# Mutating an antibody against a Pseudomonas helix-turn-helix regulator

The surface this antibody covered on its target, a helix-turn-helix transcriptional regulator from Pseudomonas, took in a basic stretch near the N-terminus, a central loop and an acidic helix near the C-terminus. Every structure and binding outcome here came from computer prediction rather than measurement.

Target: MLGLQQQTRADKMNQNLLKFETVAAKVQLSRKSIYDKIRNNQFPKPRKLGRASRWIESEINDWIQLLPTSASV

Starting antibody Fv: VH: EVKLEESGGGLVQPGGSMKLSCATSGFSLSKRIMDWVRQSPEKGLEWVAEIETKSKNYATYYAESVKGRFTISRDDSKRRVYLQMNTLRAEDTGIYYCTGNGKHNLFIAYWGQGTLVTVSA VL: DVVMTQTPLSLPVSLGNQASISCRSSQSLVSSNGSNHLHWYLQKPGQSPKLLIYKGYIRASGVPDRFSGSGSGTDFTLKISRVEAEDLGVYFCSQDLNYPITFGSGTKLEIK

A model of the two together, with the target as the first chain:
């Protein structure tokens, strides 16, 4: 019923794709560490573009932003 | 450490007005989309209002139930977000949370502790 | 408005057992970039909600690996593999793809 009046919030998002090397540099982790975390649902999964893996930049940036601070207080 | 601290709640009669304030610290408020969400036993969690950043001209959005009565605003230099509530109704009773996004996405990542608003005759 | 339907509304579980919570949306929550705009929050007794899982499956920092999220589109599941006492509270799913942002009615996790 209300679809004609709904406003999509996702229209506000700008999304860039990152290749693995850029992701690894941004998070400062090894390939093994990144993929271990992906297996454990602790890191954003890539999209496939043909044979290539690409990550959504905003997901990587938010992952960094949401890391705990050291004292955890 | 991100902190969102609401204040300004209390008891008010129907038809009255109240202004809530949210003090923010531990992040750059100017870079965050900020929302108010309320909670009541009858309706659960209910999104109320949202305000964009300066780069989006501080655009505001409201739930239909509050449109025309509530105004969300922000003062980034003072690190505060506000909710002006006019023409209050019993249905507006609830705990009001100040919330902030994860900066680079739209989802709510941080919640304050809430301030109780009671609208009763 | 996008309706978020959670089942069950009350979930009594013995410590150490698995818990499973369903969230269904009246519309697809997949954005144009393929991300699911479905998030899970936990409200422990006497506290405000806190982010548990975002984008359907990514655990927020500090969330134990016994929590997992899955699903896509309109059908999402939160699982707790071995429930502990600290897991008690009300679990909410939420969508933020469309205005208004909407929440499920919550699932109260209780120890039986």
């Amino acid at each position: 019923m209300l679809g004609l009046q709904q406003q999509t919030r996702a229209d506000k998002m700008n999304q860039n794709l990152l290749k693995f090397e850029t992701v690894a540099a941004k998070v400062q982790l090894s390939r093994k560490s990144i993929y271990d975390k992906i297996r454990n649902n602790q890191f954003p999964k890539p999209r496939k573009l043909g044979r290539a893996s690409r990550w959504i930049e905003s997901e990587i940036n938010d992952w960094i932003q949401l890391l705990p601070t050291s004292a955890s207080v | 450490e991100v902190k969102l601290e609401e204040s300004g709640g209390g008891l008010v009669q129907p038809g009255g007005s109240m202004k809530l304030s949210c003090a923010t610290s531990g992040f750059s408020l100017s870079k965050r989309i900020m929302d108010w969400v309320r909670q009541s036993p009858e309706k659960g969690l209910e999104w109320v209002a949202e305000i964009e950043t300066k780069s989006k001209n501080y655009a505001t959005y409201y739930a239909e139930s509050v449109k025309g009565r509530f105004t969300i605003s922000r003062d980034d230099s003072k690190r505060r977000v506000y909710l002006q509530m006019n023409t209050l109704r019993a249905e507006d009773t609830g705990i009001y949370y100040c919330t902030g996004n994860g900066k680079h996405n739209l989802f709510i990542a941080y919640w304050g502790q809430g301030t109780l608003v009671t609208v009763s005759a | 408005d996008v309706v978020m339907t959670q089942t069950p509304l009350s979930l009594p579980v013995s410590l150490g057992n698995q818990a499973s919570i369903s969230c269904r949306s009246s519309q697809s929550l997949v954005s144009s970039n393929g991300s699911n705009h479905l998030h899970w929050y936990l409200q422990k007794p006497g506290q405000s909600p806190k982010l548990l899982i975002y984008k359907g499956y990514i655990r927020a920092s500090g969330v134990p690996d016994r929590f997992s999220g899955s699903g896509s589109g309109t059908d999402f599941t939160l699982k707790i593999s071995r429930v502990e006492a600290e897991d008690l509270g009300v679990y909410f799913c939420s969508q933020d793809l469309n205005y208004p942002i909407t929440f499920g009615s919550g699932t109260k996790l209780e120890i039986k």

Numbering runs sequentially along each chain, not by an antibody scheme. Each mutant was built on the incumbent, the best design up to that point, and compared with it.

1. Light-chain Y57L came with light-chain Y99P. Y57 had lain against target N41 and K45, hydrogen-bonding to the K45 backbone, while Y99 touched target Q7, R9 and K12. The predicted effect on binding was unfavorable. The mutant could not be placed reliably. Proline lacks a backbone NH and leucine an aromatic ring, so either may have contributed.

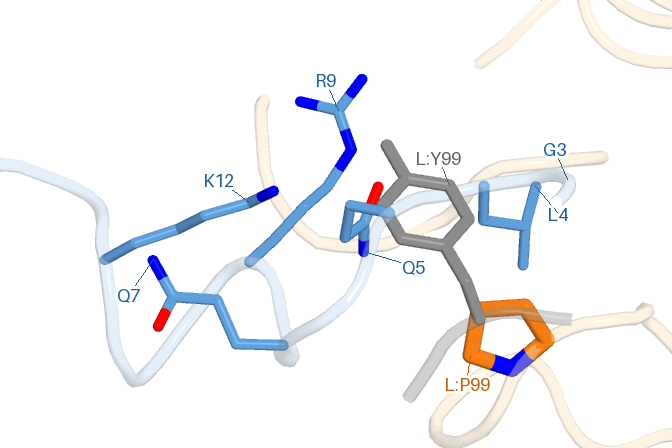
Light-chain Y99P near target Q7, R9 and K12, with the old side chain gray, the new one orange and target residues blue. The close-ups each come from a single predicted structure, whose polar contacts are dashed; the description keeps to bonds found in a majority of the models.

2. Heavy-chain Y110V replaced a tyrosine that grazed target Q65 and L66, and light-chain D96A removed a salt bridge to target R9. Given both, the antibody was expected to bind better, and this became the incumbent. V110 made no lasting contact, A96 kept the backbone hydrogen bond to R9, and light-chain L51 now met target L66. The salt bridge was apparently dispensable, perhaps because heavy-chain E50 also paired with R9.

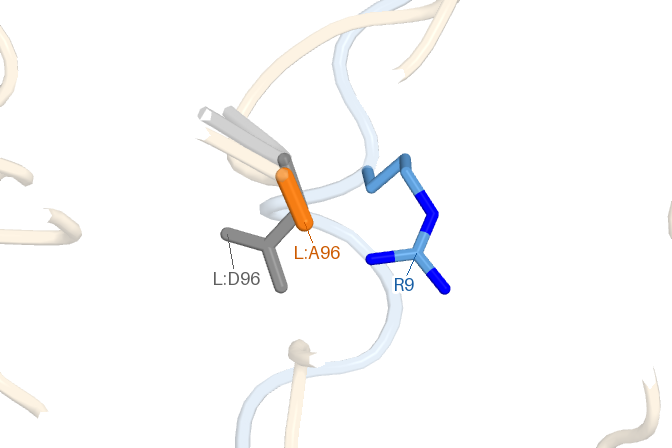
Light-chain D96A beside target R9.

3. Heavy-chain L106F altered a leucine nestled against target R9, K12 and M13, while light-chain I58E altered an isoleucine resting on target P44. According to the prediction, the mutant bound far worse. Its position on the target was uncertain. Phenylalanine may have crowded its site, or glutamate may have put charge where a nonpolar group belonged.

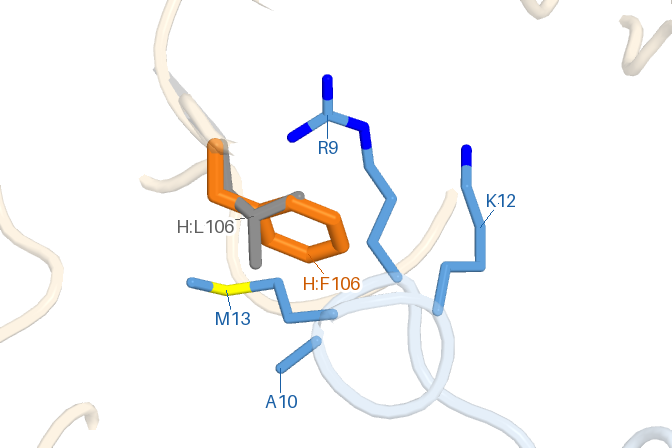
Heavy-chain L106F among target R9, A10, K12 and M13.

4. Light-chain Y57P was paired with light-chain S61G. The tyrosine had contacted target N41 and K45, and the serine target P68. Predicted affinity weakened sharply, and no dependable bound structure emerged. Proline restricts a backbone and glycine loosens it, so the pair may have distorted CDR-L2.

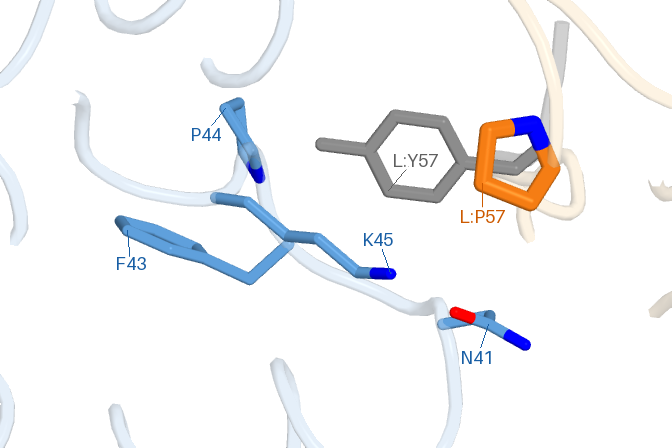
Light-chain Y57P beside target N41, F43, P44 and K45.

5. Light-chain Q27F changed a residue that brushed target Q6, and light-chain R59K one that hydrogen-bonded to target N40 and N41. The computed change in binding was negligible, so the incumbent stayed. F27 found no regular partner. K59 lost the bond to the N40 side chain but kept those to the backbone of N40 and N41, suggesting that lysine could cover arginine's main role.

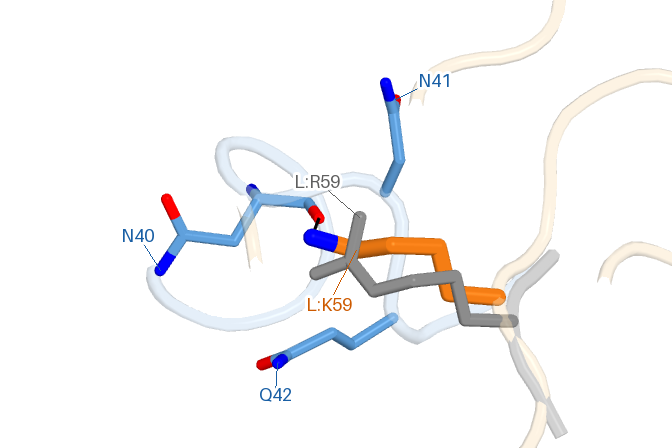
Light-chain R59K beside target N40, N41 and Q42.

6. Light-chain I58F and R59S changed neighbors that had rested on target P44 and bonded to target N40 and N41, respectively. The predicted effect was strongly unfavorable for binding. The mutant's placement was unreliable. Serine probably lacked the reach of arginine or lysine, though the bulkier phenylalanine could equally have been responsible.

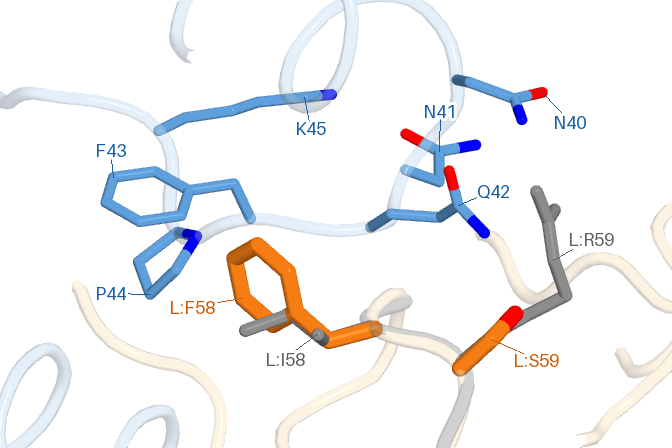
Light-chain I58F and R59S, laid onto the earlier design's pose, near target N40 through K45.

7. Heavy-chain I33R replaced a residue at the fringe of target R9 and K12, and light-chain Y54E a framework tyrosine against target L66. With these, the antibody was expected to bind far worse. No trustworthy complex was obtained. Plausibly, arginine was repelled by the basic patch, or glutamate made a poor partner for leucine.

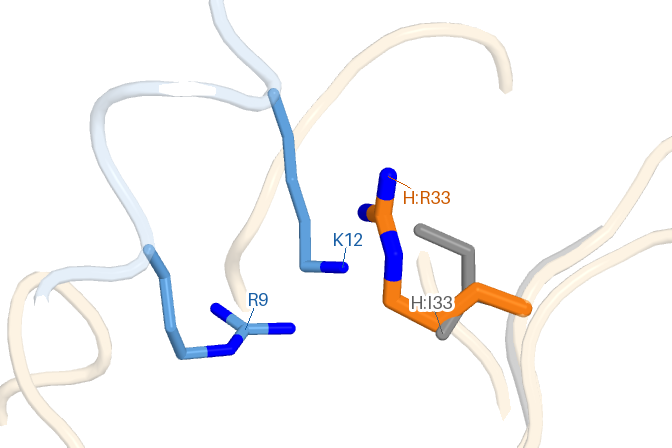
Heavy-chain I33R, laid onto the earlier design's pose, near target R9 and K12.

8. Heavy-chain K103T was combined with light-chain Y57V. The lysine had only skimmed target K12 and Q65, while the tyrosine engaged target N41 and K45. The prediction had this mutant binding worse than the incumbent. T103 still skimmed Q65, but V57 lost K45 and hardly reached N41. Every replacement of Y57 had accompanied a setback, suggesting its ring mattered, although it was never mutated alone.

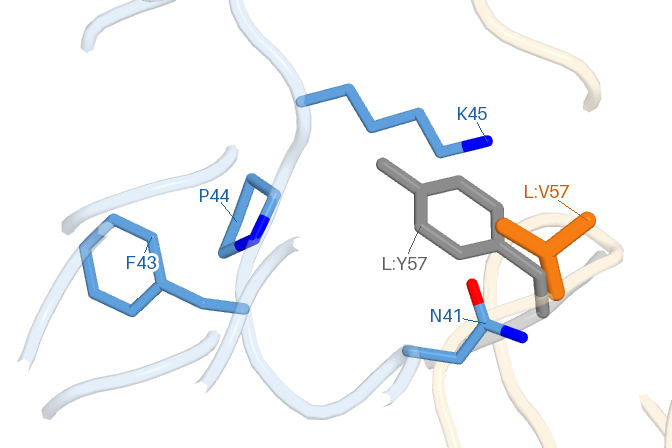
Light-chain Y57V beside target N41, F43, P44 and K45.

9. Heavy-chain N105S changed an asparagine that touched target D62 and hydrogen-bonded to target Q65. Alongside it, light-chain N33L changed one lying against target I56. Predicted affinity improved, and both were carried forward. S105 bonded to D62 through its side chain and backbone, while L33 contacted target Q15 and I56 and made a backbone hydrogen bond to target R47. A short hydroxyl suits a nearby carboxylate, and leucine suits isoleucine, so either could have helped.

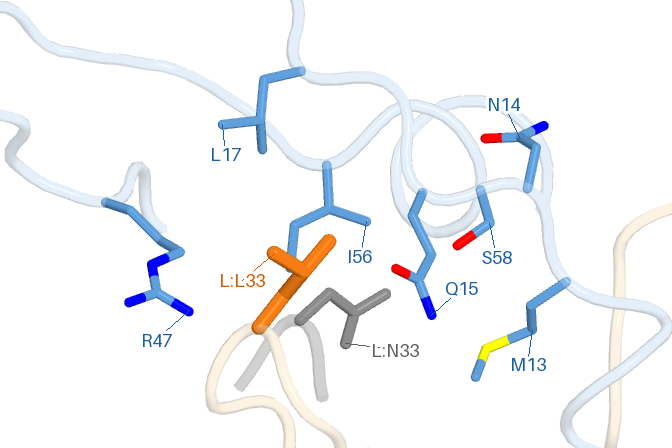
Light-chain N33L among target Q15, L17, R47 and I56.

10. Heavy-chain K103Q, made alone, replaced the lysine that lightly touched target Q65. Computed binding increased, giving a new incumbent. The backbone of Q103 bonded to Q65 and that of heavy-chain H104 to target D62, while light-chain K55 switched its salt bridge from D62 to target E59. Glutamine seemingly let CDR-H3 settle more closely on the helix.

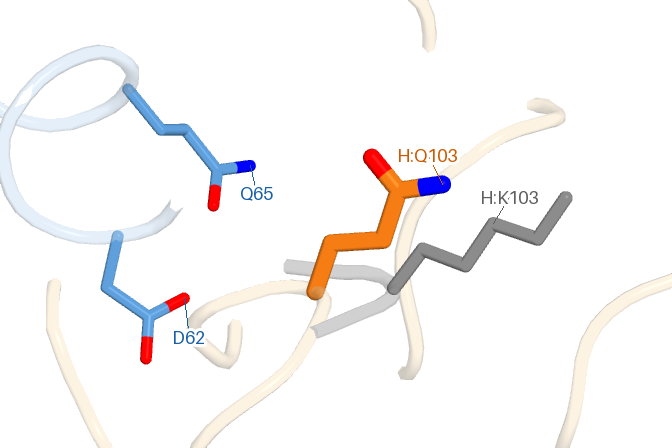
Heavy-chain K103Q near target D62 and Q65.

11. Heavy-chain G102A and light-chain S32R changed residues in marginal contact, the glycine with target D62 and Q65, the serine with target Q15. The predicted effect favored binding, and the pair joined the incumbent. A102 and heavy-chain H104 now pressed against D62, whereas R32 remained peripheral. The added methyl may have filled a gap or steadied the loop, but its share was not isolated.

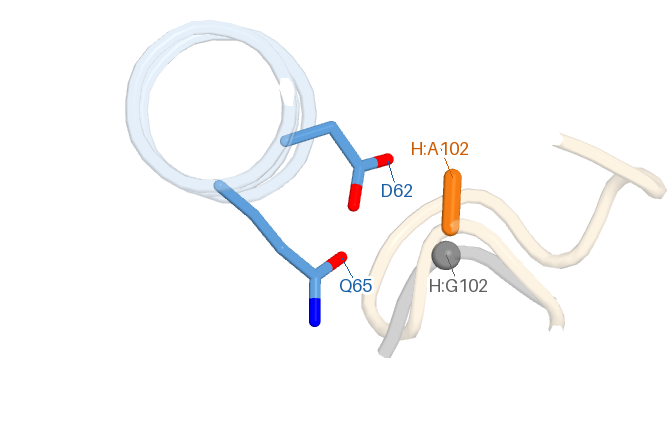
Heavy-chain G102A near target D62 and Q65.

12. Light-chain N98E replaced an asparagine that just reached target R9. Given this mutation, the antibody was expected to bind about as before, and it was not kept. E98 leaned on target T8 without forming a salt bridge to R9, which may explain why the charge brought no benefit.

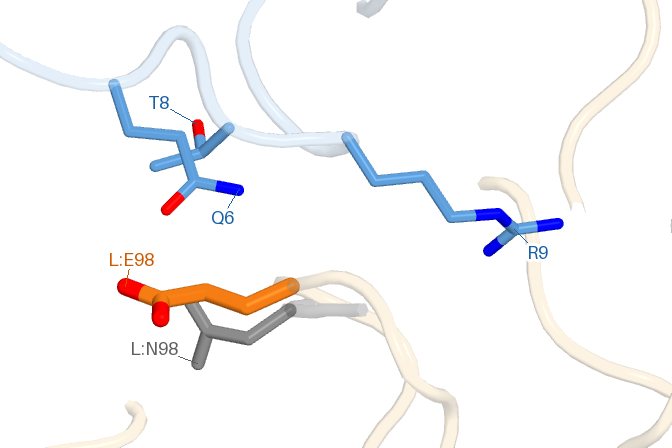
Light-chain N98E near target Q6, T8 and R9.

13. Heavy-chain A102Y enlarged the alanine sitting against target D62. According to the prediction, the mutant bound worse. Y102 contacted target Q65 and L66 and bonded to the Q65 backbone, but heavy-chain Q103 lost its backbone bonds to D62 and Q65, and heavy-chain N101 its bond to target R9. The ring probably won its contacts by displacing the loop.

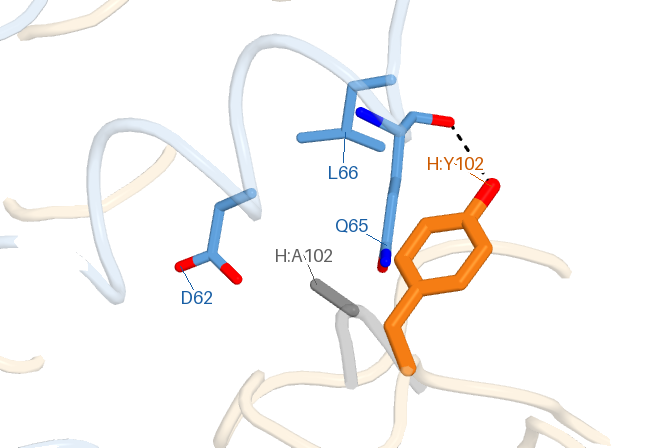
Heavy-chain A102Y beside target D62, Q65 and L66.

14. Light-chain I58L changed the isoleucine against target Q42 and P44, and light-chain A60L an alanine with no persistent contact. Predicted affinity stayed much the same, as did the incumbent. L58 rested on target F43 and P44, and L60 reached target L66. Leucine looked like a fair substitute at 58, but the contacts did not explain why reaching L66 gave no gain.

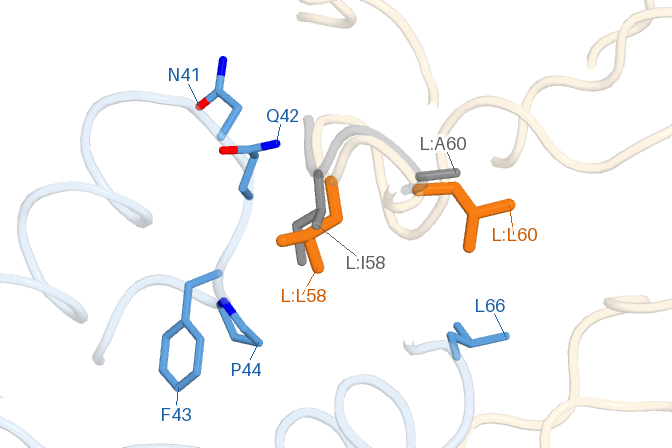
Light-chain I58L and A60L near target Q42, F43, P44 and L66.

15. Light-chain S61M lengthened the serine touching target P68. Computed binding showed essentially no change, and the mutation was dropped. M61 also touched P68, and light-chain R59 gained contact with target N40. The extra length apparently found little more to grip.

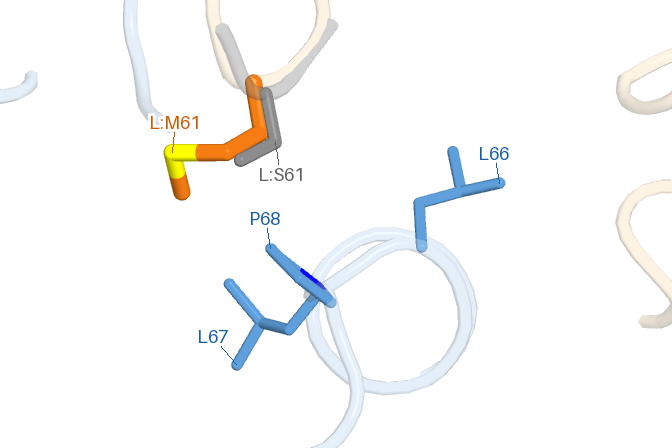
Light-chain S61M near target L66, L67 and P68.

The best design was mutant 11, carrying heavy-chain G102A, K103Q, N105S and Y110V with light-chain S32R, N33L and D96A. It was predicted to bind far better than the starting antibody, with a confidently modelled interface.

Final design: VH: EVKLEESGGGLVQPGGSMKLSCATSGFSLSKRIMDWVRQSPEKGLEWVAEIETKSKNYATYYAESVKGRFTISRDDSKRRVYLQMNTLRAEDTGIYYCTGNAQHSLFIAVWGQGTLVTVSA VL: DVVMTQTPLSLPVSLGNQASISCRSSQSLVSRLGSNHLHWYLQKPGQSPKLLIYKGYIRASGVPDRFSGSGSGTDFTLKISRVEAEDLGVYFCSQALNYPITFGSGTKLEIK

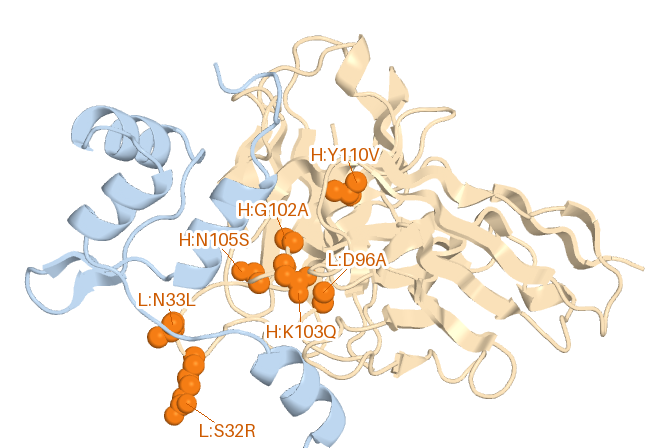
The final complex, with the target pale blue, the antibody pale orange and side chains that differ from the start as orange spheres.

Along the target's acidic helix, the predictions favored a close-fitting CDR-H3: small alanine at heavy-chain 102, glutamine at 103 and serine at 105, supplying hydrogen bonds to target D62 and Q65. Light-chain K55 paired with target E59, while heavy-chain F107 and light-chain Y54 covered target L66.

At target R9 and K12, the favored design kept the acidic heavy-chain E50 and E52, with heavy-chain L106 and light-chain Y99 packed alongside. Further acid at light-chain 96 or 98 appeared unnecessary. Elsewhere, the predictions favored light-chain leucine at 33 against target I56 and, facing the central loop, tyrosine at 57, isoleucine or leucine at 58, and arginine or lysine at 59.

The clearest thing to avoid was tyrosine's bulk at heavy-chain 102. Evidence from paired mutations also argued, less firmly, against proline in the contacting loops, phenylalanine in place of the aliphatic heavy-chain L106 or light-chain I58, glutamate at nonpolar contacts, and added positive charge beside target R9 and K12.